# Substitutions in a nanobody against a PemK/MazF family toxin

Our target is a type II toxin-antitoxin system PemK/MazF family toxin.

Target sequence: MKKGDIVIVPFPFTDLSSQKRRPACVLLNTKIDVVLAFISTKLYYEPAFSIRLNPSDENGLKRESIIRIDKIVTLDSELVIGKLGEISSNEILELNNKMISCYRLKNYNP

Starting nanobody, numbered sequentially along its chain: QVQLVESGGGLVQVGGSLRLSCVVSGSISNFIGMGWYRQAPGKRREMVADISSDGTTYYAGSVKGRFTISRDNAKKTSYLQMNNVKPEDTGVYYCRLIPRDGYWGQGTQVTVSS

Computed backbone of the complex, before any changes:
């Protein structure tokens, strides 16, 4: 698993009897854990917190969706059910730019 | 104990069709979810399709539109219909119960030939 992979996970994550699935975008893989941003089909929006995704064979999505960069979770990597696909290079750039802005990340030069 | 037995694998020509079955036996009172995974030689096992207890399906993008997962709860069976197969579909196909316990079958070989 790598940044930009689209995966499905059980939801809610703490309920081992849960039978629901949620798609998510991988932000970071530590090998033990994975950091994910949720994907939603509720396109109602705040553009600063969302990356728009159109369904494609590359990403494996069925419907137009958004990555919610404000809805991040860390899971045990063994809870990932599988990979649907991955986002494009342009979508990675948009993700990076919006995360930098949304979380107010700046280089500090003394 | 829960056991999963895959069947239906074999040799299939490019562009052909094949139907895999996974029969679950043992004490399962809850059908949580069922998935199909495959492993090509020298590659990692990857998800092909997933079907949840409510019938919602997910497919890897590489098989979307060609493969169909279904389930028959009365028979405790999951099916993977493989249509328009390609050489990259060659591998050992496994079924799995998810999210509960992660039980796996022994696998069934699918070989796509030209």
């Amino acid at each position: 698993m790598k940044k930009g992979d689209i995966v499905i996970v059980p939801f809610p994550f703490t309920d081992l009897s849960s039978q629901k699935r949620r798609p998510a975008c991988v932000l970071l893989n530590t090998k033990i854990d994975v950091v994910l941003a949720f994907i939603s089909t509720k396109l109602y929006y705040e553009p600063a917190f969302s990356i728009r995704l159109n369904p494609s064979d590359e990403n494996g999505l069925k419907r137009e969706s958004i990555i919610r960069i404000d809805k991040i979770v860390t899971l045990d990597s063994e809870l990932v059910i599988g990979k649907l696909g991955e986002i494009s290079s342009n979508e990675i750039l948009e993700l990076n730019n919006k995360m930098i802005s949304c979380y107010r990340l700046k280089n500090y030069n003394p | 104990q829960v056991q999963l037995v895959e069947s239906g694998g074999g040799l299939v020509q490019v562009g052909g069709s094949l139907r895999l079955s996974c029969v679950v036996s043992g004490s399962i009172s809850n059908f949580i979810g069922m998935g199909w995974y495959r492993q090509a030689p020298g590659k990692r096992r990857e998800m092909v399709a997933d079907i949840s207890s409510d019938g919602t399906t997910y497919y890897a993008g590489s098989v979307k539109g060609r493969f169909t997962i279904s389930r028959d709860n009365a028979k405790k069976t999951s099916y993977l219909q493989m249509n328009n197969v390609k050489p990259e579909d060659t591998g050992v196909y496994y079924c799995r119960l998810i999210p509960r316990d992660g039980y796996w079958g022994q696998g069934t070989q699918v070989t796509v030939s030209s």

Every structure and outcome here comes from computational prediction, and none from an assay.

## F31→S, S52→E and P99→A

We begin with a substitution in each binder loop. F31 in CDR1 has no stable contact, S52 in CDR2 grazes target Q19, and P99 in CDR3 grazes target L16.

Predicted binding is improved, and this mutant becomes the working design. E52 packs against target K20 and R21, forming a salt bridge with the lysine and a hydrogen bond to the arginine's backbone. Binder D54 also pairs with target K20, and the backbone of binder G33 bonds to target Q19. In exchange, binder I32 and S53 stop packing against target Q19, and binder Y58 against target L84. Since S31 and A99 make only faint contacts, placing an acid beside two basic residues is the likeliest benefit, though it isn't tested alone.

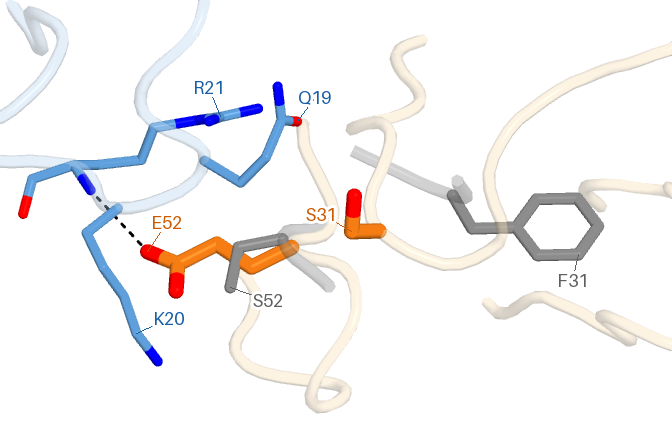
S52→E and F31→S, with old side chains gray, new ones orange, and target Q19, K20 and R21 blue. Here and below, any dashes link polar atoms that lie close in one sampled model; the description keeps to bonds found in a majority of the models.

## I98→M and R100→P

Now we turn to CDR3, where I98 rests against target I81 and R100 brushes target L16.

Predicted affinity decreases sharply. The mutant has no reliable placement on the target, so we can't read new contacts. Proline may restrict the loop, and flexible methionine may fit less snugly than isoleucine.

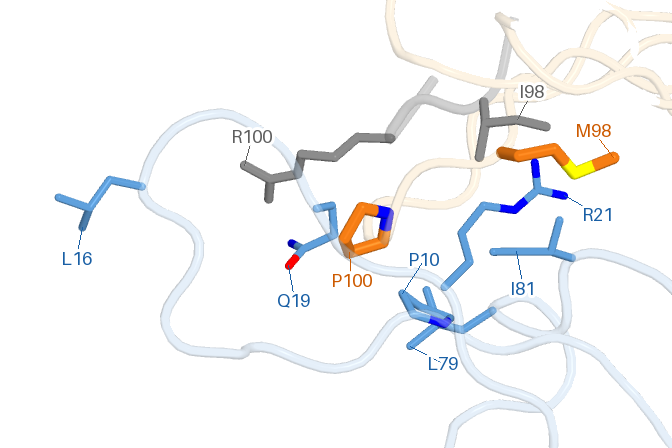
I98→M and R100→P near target L16, Q19, R21 and I81.

## G33→L and E52→T

In CDR1, G33 bonds through its backbone to target Q19, while E52 in CDR2 engages target K20 and R21.

This pair is predicted to impair binding severely, leaving the complex uncertain. Threonine lacks glutamate's reach and charge, and leucine may crowd a spot that glycine fits.

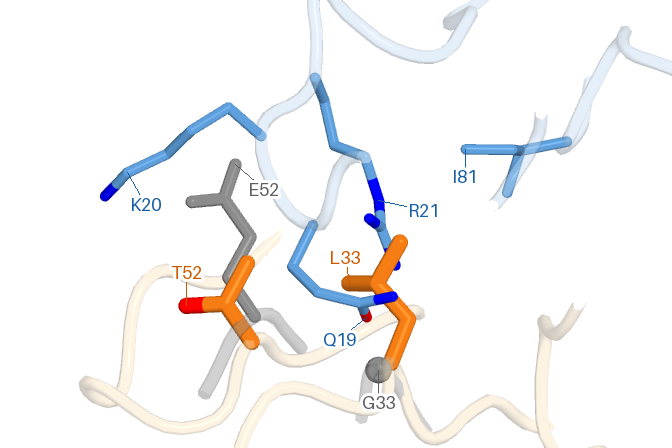
E52→T and G33→L overlaid on the earlier pose, with target Q19, K20 and R21.

## S31→A, Y58→L and R100→K

Y58 in CDR2 lies against target I8 and R21. Binder S31 and R100 only skim target Q19 and L16, respectively.

Predicted binding is greatly reduced, and no dependable arrangement emerges. Leucine may be a poor stand-in for the broad aromatic ring, but the other substitutions could contribute.

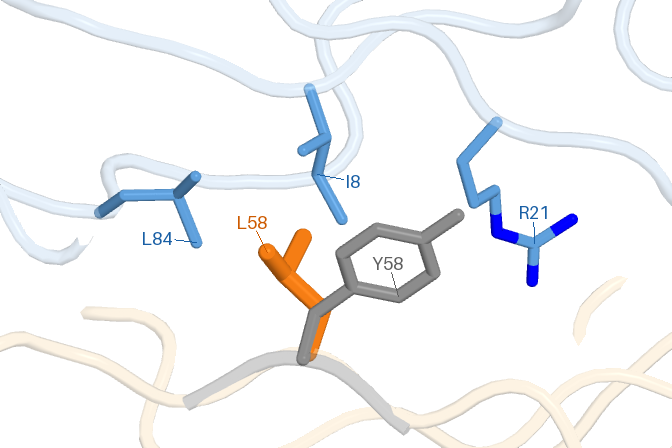
Y58→L overlaid on the earlier pose, with target I8, R21 and L84.

## D50→S and A99→S

Consider D50 in CDR2, which packs against target I8 and forms a salt bridge with target R21. Binder A99 just reaches target L16.

We see a large decrease in predicted affinity. S50 holds no lasting contact, while S99 still grazes target L16. Binder E52 lets go of target K20, and the hydrogen bond to target Q19 passes from binder G33 to S53. Removing the acid plausibly unsettles the neighboring polar network.

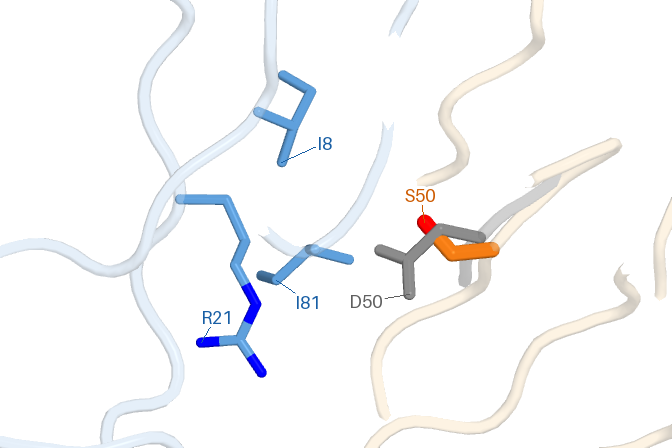
D50→S beside target I8, R21 and I81.

## G33→A, D50→F and R96→Y

Here the binder's G33 bonds to target Q19, and its D50 contacts target I8 and R21. R96 in CDR3 lightly touches target L16 and I81.

Predicted binding is reduced. F50 packs against target I8 and I81, A33 grazes target R21, and Y96 finds no steady partner. Binder E52 shifts its salt bridge from target K20 to R21 and loses its hydrogen bond to the target backbone. The hydrophobic packing may partly offset the lost polar contacts.

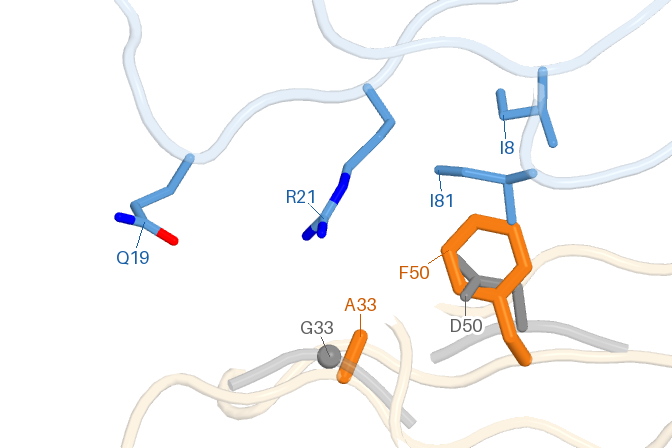
D50→F and G33→A with target I8, Q19, R21 and I81.

## I32→L and D50→E

Both substitutions preserve chemical character. I32 in CDR1 skims target Q19, and binder D50 sits against target I8 while pairing with target R21.

Predicted affinity decreases steeply, with no trustworthy pose. Glutamate keeps the charge but adds a carbon, so length may matter at position 50, although L32 could also disturb CDR1.

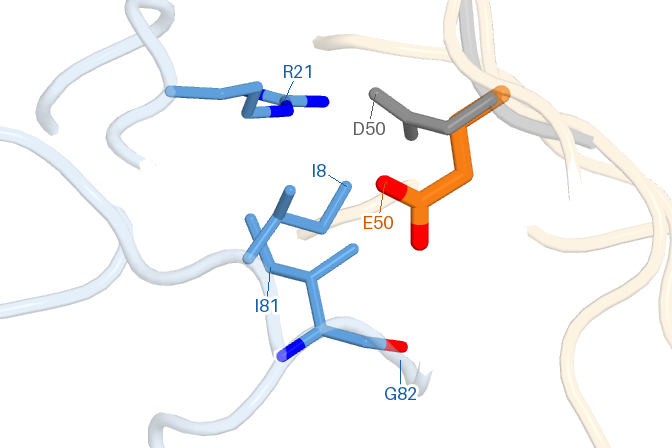
D50→E overlaid on the earlier pose, with target I8, R21 and I81.

## I98→L and A99→Y

Back in CDR3, I98 packs against target I81 and A99 brushes target L16.

The mutant is predicted to impair binding greatly, and its position on the target is unresolved. Leucine branches differently from isoleucine, and tyrosine is far bulkier than alanine, so either could spoil the loop's fit.

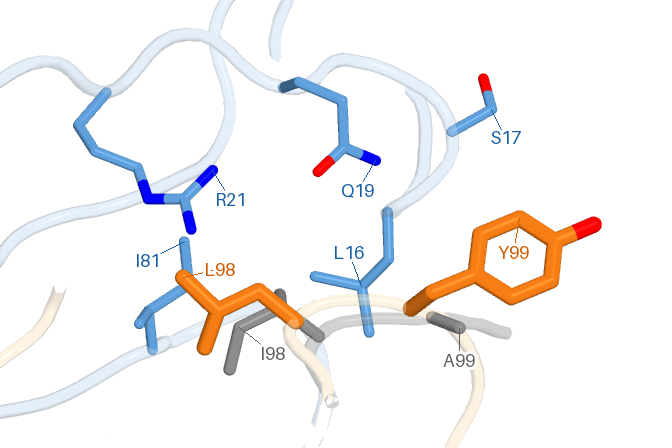
I98→L and A99→Y overlaid on the earlier pose, with target L16, S17 and I81.

## S31→F, Y58→D and I98→N

Binder S31, which grazes target Q19, returns to phenylalanine. Binder Y58 covers target I8 and R21, and binder I98 meets target I81.

Predicted binding is strongly reduced, without a credible complex. The starting design accommodates F31, so suspicion falls on the two polar replacements facing the target's isoleucines.

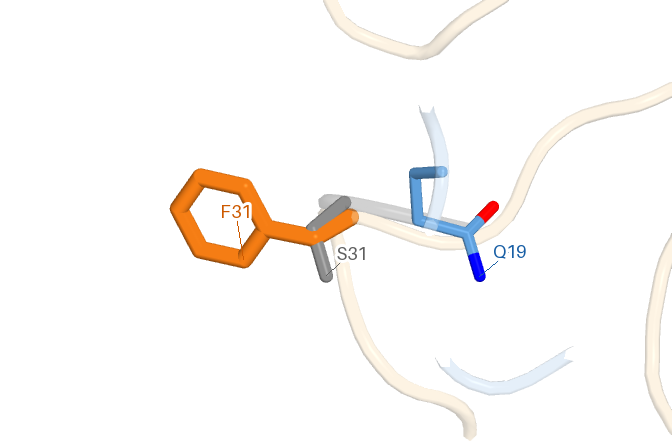
S31→F overlaid on the earlier pose, with target Q19.

## T56→S, R96→E and I98→V

T56 in CDR2 skims target K62. In CDR3, R96 brushes target L16 and I81, and I98 packs against the latter.

Predicted affinity decreases by a wide margin, and the new contacts can't be assigned. Valine may be too short for that packing, or reversing the charge at 96 may alter the loop.

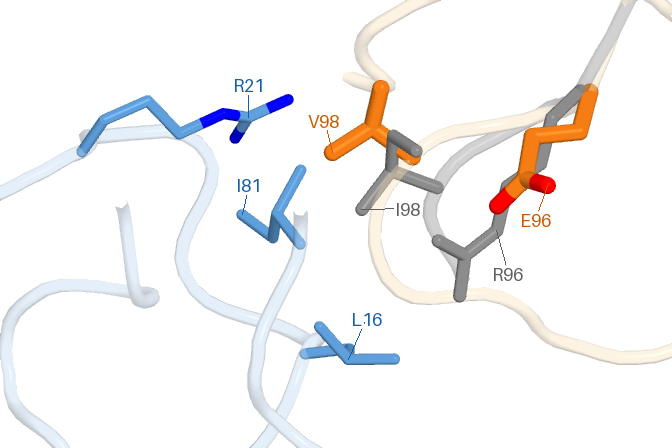
I98→V and R96→E overlaid on the earlier pose, with target L16, R21 and I81.

## S31→N and D54→Q

S31 in CDR1 has only a glancing contact with target Q19, whereas D54 in CDR2 forms a salt bridge with target K20.

Predicted affinity increases, and we carry both substitutions into the working design. N31 packs against target Q19, and binder S53 gains a hydrogen bond to that residue as binder G33 loses its own. Q54 merely grazes target Q19 and K20. Closer contact with the target glutamine may outweigh the lost salt bridge, especially as binder E52 still pairs with the lysine, but we can't credit either substitution alone.

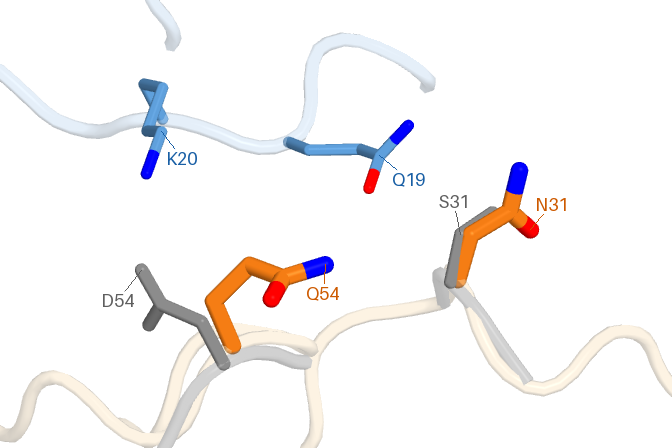
D54→Q and S31→N beside target Q19 and K20.

## N31→S and A99→I

In this working design, N31 lies against target Q19, and A99 lightly touches target L16.

Predicted binding is much reduced, with no convincing placement. Serine at 31 is tolerated in the previous working design, which suggests that branched bulk at 99 is the larger problem.

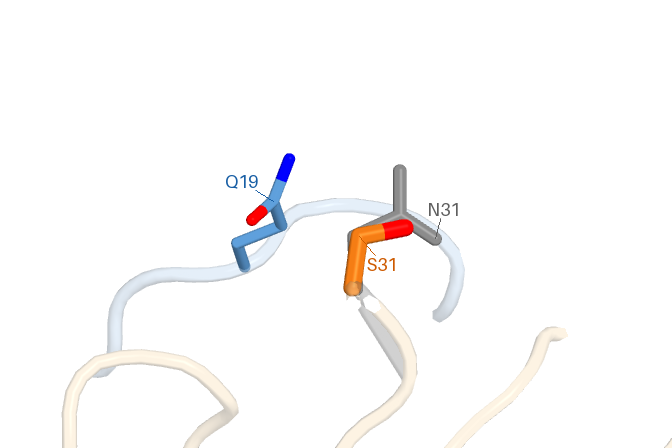
N31→S overlaid on the earlier pose, with target Q19.

## Q54→R and R100→E

Binder Q54 skims target Q19 and K20, and R100 in CDR3 now forms a salt bridge with target D15.

Together these are predicted to impair binding severely, and no clear pose results. Repulsion could act at both sites, with arginine near a target lysine and glutamate near a target aspartate.

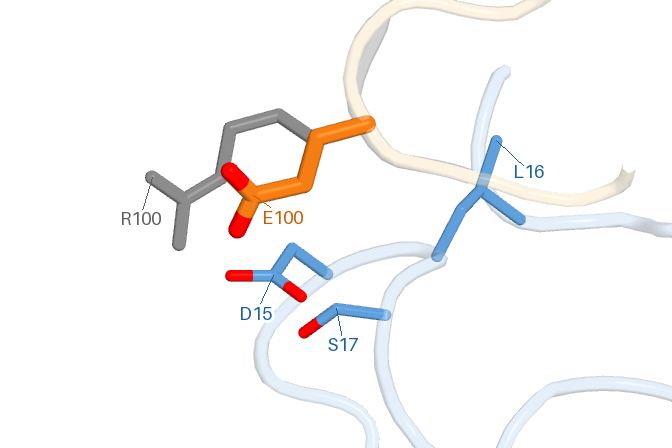
R100→E overlaid on the earlier pose, with target D15, L16 and S17.

## D50→V and A99→F

We return to binder D50, the partner of target I8 and R21, and binder A99, at the edge of target L16.

There is a large drop in predicted affinity. V50 only grazes target I81, and F99 still just brushes target L16. Binder N31 gains a backbone hydrogen bond to target Q19, and binder E52 a salt bridge with target R21. However, binder N31, M47 and E52 lose their packing against target Q19, I8 and K20, respectively. E52 seems to be covering, inadequately, for the missing aspartate.

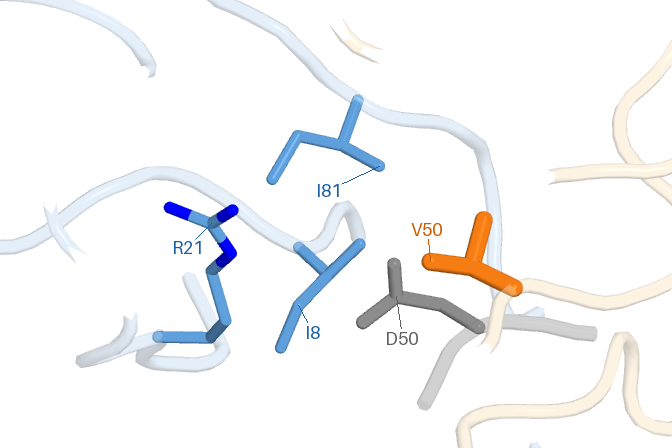
D50→V beside target I8, R21 and I81.

## Y58→Q, Y59→L and A99→L

In CDR2, Y58 rests on target I8 and R21, while Y59 skims target G60 and L84. Binder A99 brushes target L16.

Predicted binding is heavily reduced, and the geometry is uncertain. Losing two aromatic rings, enlarging residue 99, or both could be responsible.

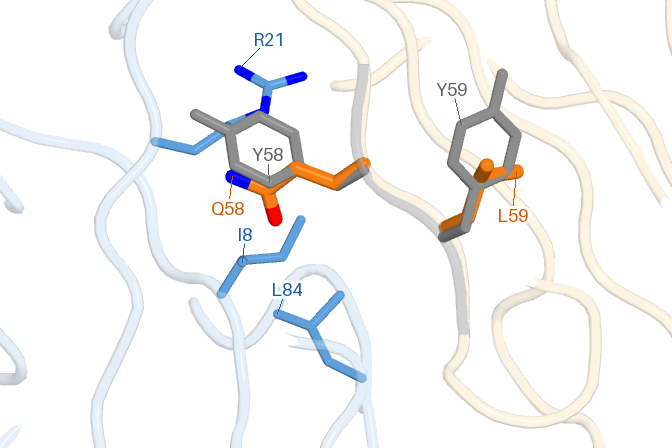
Y58→Q and Y59→L overlaid on the earlier pose, with target I8, R21 and L84.

## D50→R and S53→T

Both sites lie in CDR2, where D50 pairs with target R21 and S53 hydrogen-bonds to target Q19.

Predicted affinity decreases drastically, leaving no reliable complex to inspect. An arginine facing the target's arginine is the probable cause, though threonine's extra methyl group may also matter.

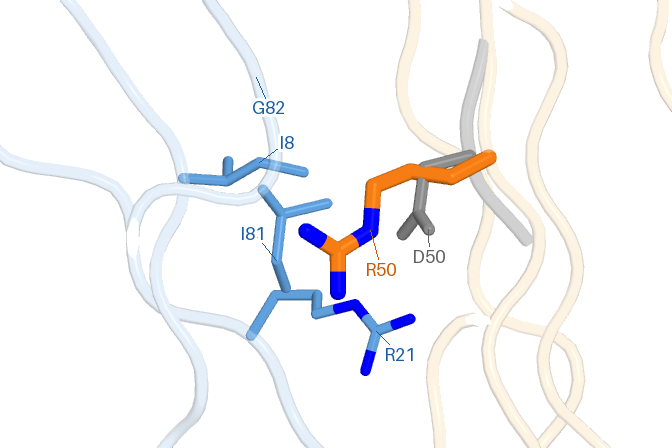
D50→R overlaid on the earlier pose, with target I8, R21 and I81.

## N31→H, S53→Q and R100→Q

Binder N31 and S53 both engage target Q19, and binder R100 pairs with target D15.

This mutant is predicted to impair binding strongly and can't be placed with confidence. Neutral glutamine at 100 cannot form a salt bridge, and the two larger side chains may crowd target Q19.

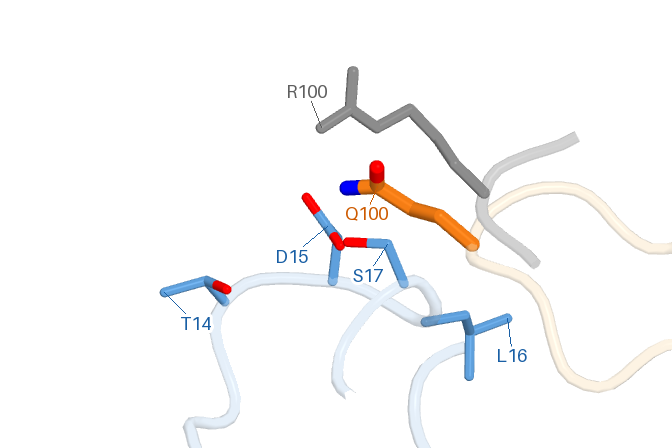
R100→Q overlaid on the earlier pose, with target T14, D15, L16 and S17.

## Y58→M and R100→Y

The binder's Y58 packs against target I8 and R21, while its R100 complements the charge of target D15.

Predicted binding is sharply reduced, with the pose in doubt. The likely costs are the flat ring at 58 and the positive charge at 100, in unknown proportions.

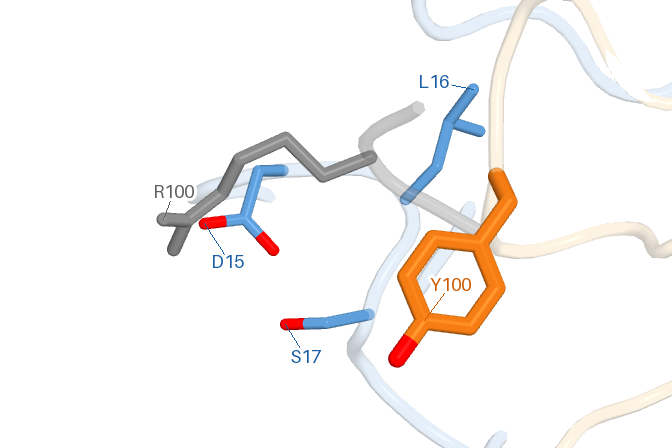
R100→Y overlaid on the earlier pose, with target D15, L16 and S17.

## S53→R and R96→K

S53 in CDR2 hydrogen-bonds to target Q19, and R96 in CDR3 grazes target L16 and I81.

Predicted affinity decreases greatly. Neither new side chain keeps a stable contact, and packing is lost between binder N31 and target Q19, and between binder I98 and target L16. Arginine may be too large at 53, while R96 may help shape CDR3.

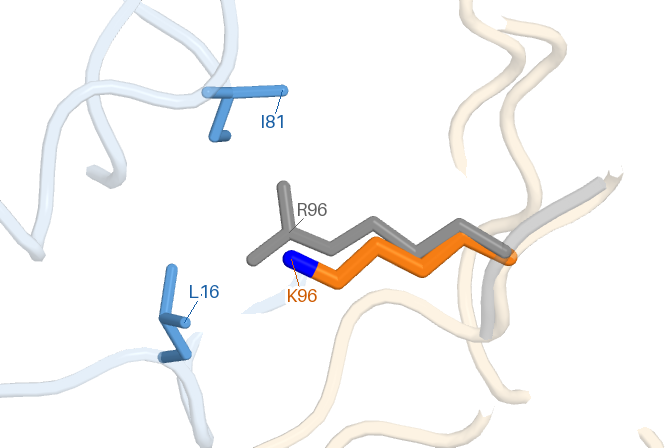
R96→K near target L16 and I81.

## What this target wants from a binder

The best design overall carries F31→N, S52→E, D54→Q and P99→A. Its predicted binding is greatly improved over the start, and its interface is modelled with confidence.

Final sequence: QVQLVESGGGLVQVGGSLRLSCVVSGSISNNIGMGWYRQAPGKRREMVADIESQGTTYYAGSVKGRFTISRDNAKKTSYLQMNNVKPEDTGVYYCRLIARDGYWGQGTQVTVSS

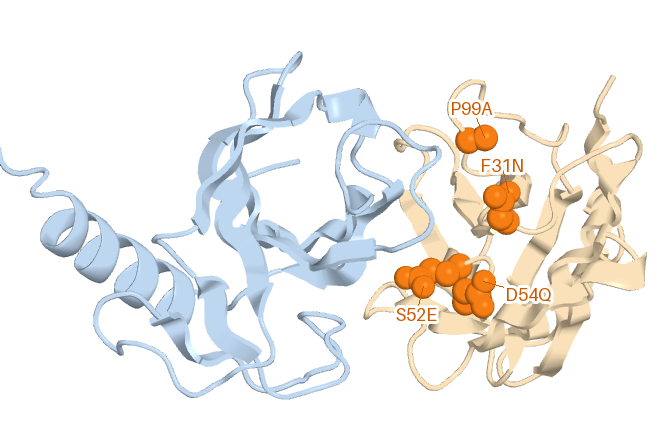
The final complex, with the target pale blue, the binder pale orange, and side chains that differ from the start as orange spheres.

The predictions favor matched charges: a short acid at binder position 50 for target R21, glutamate at 52 for target K20, and arginine at 100 for target D15. Around target Q19, they favor compact polar side chains, the binder's N31 and S53.

For packing, they favor aromatic Y58 against target I8 and R21, and I98 against target L16 and I81. The binder framework adds M47 against target I8, I81 and G82. Binder Y37, T57, G61 and K64 hydrogen-bond to target I81, K62, L84 and L61, respectively, though these four and M47 are never varied.

The predictions disfavor replacing the binder's D50, R96 or I98, even conservatively, as well as removing the ring at 58, losing the charge at 100, or enlarging 33, 53 or 99. Because every mutant combines substitutions, each of these preferences remains an inference.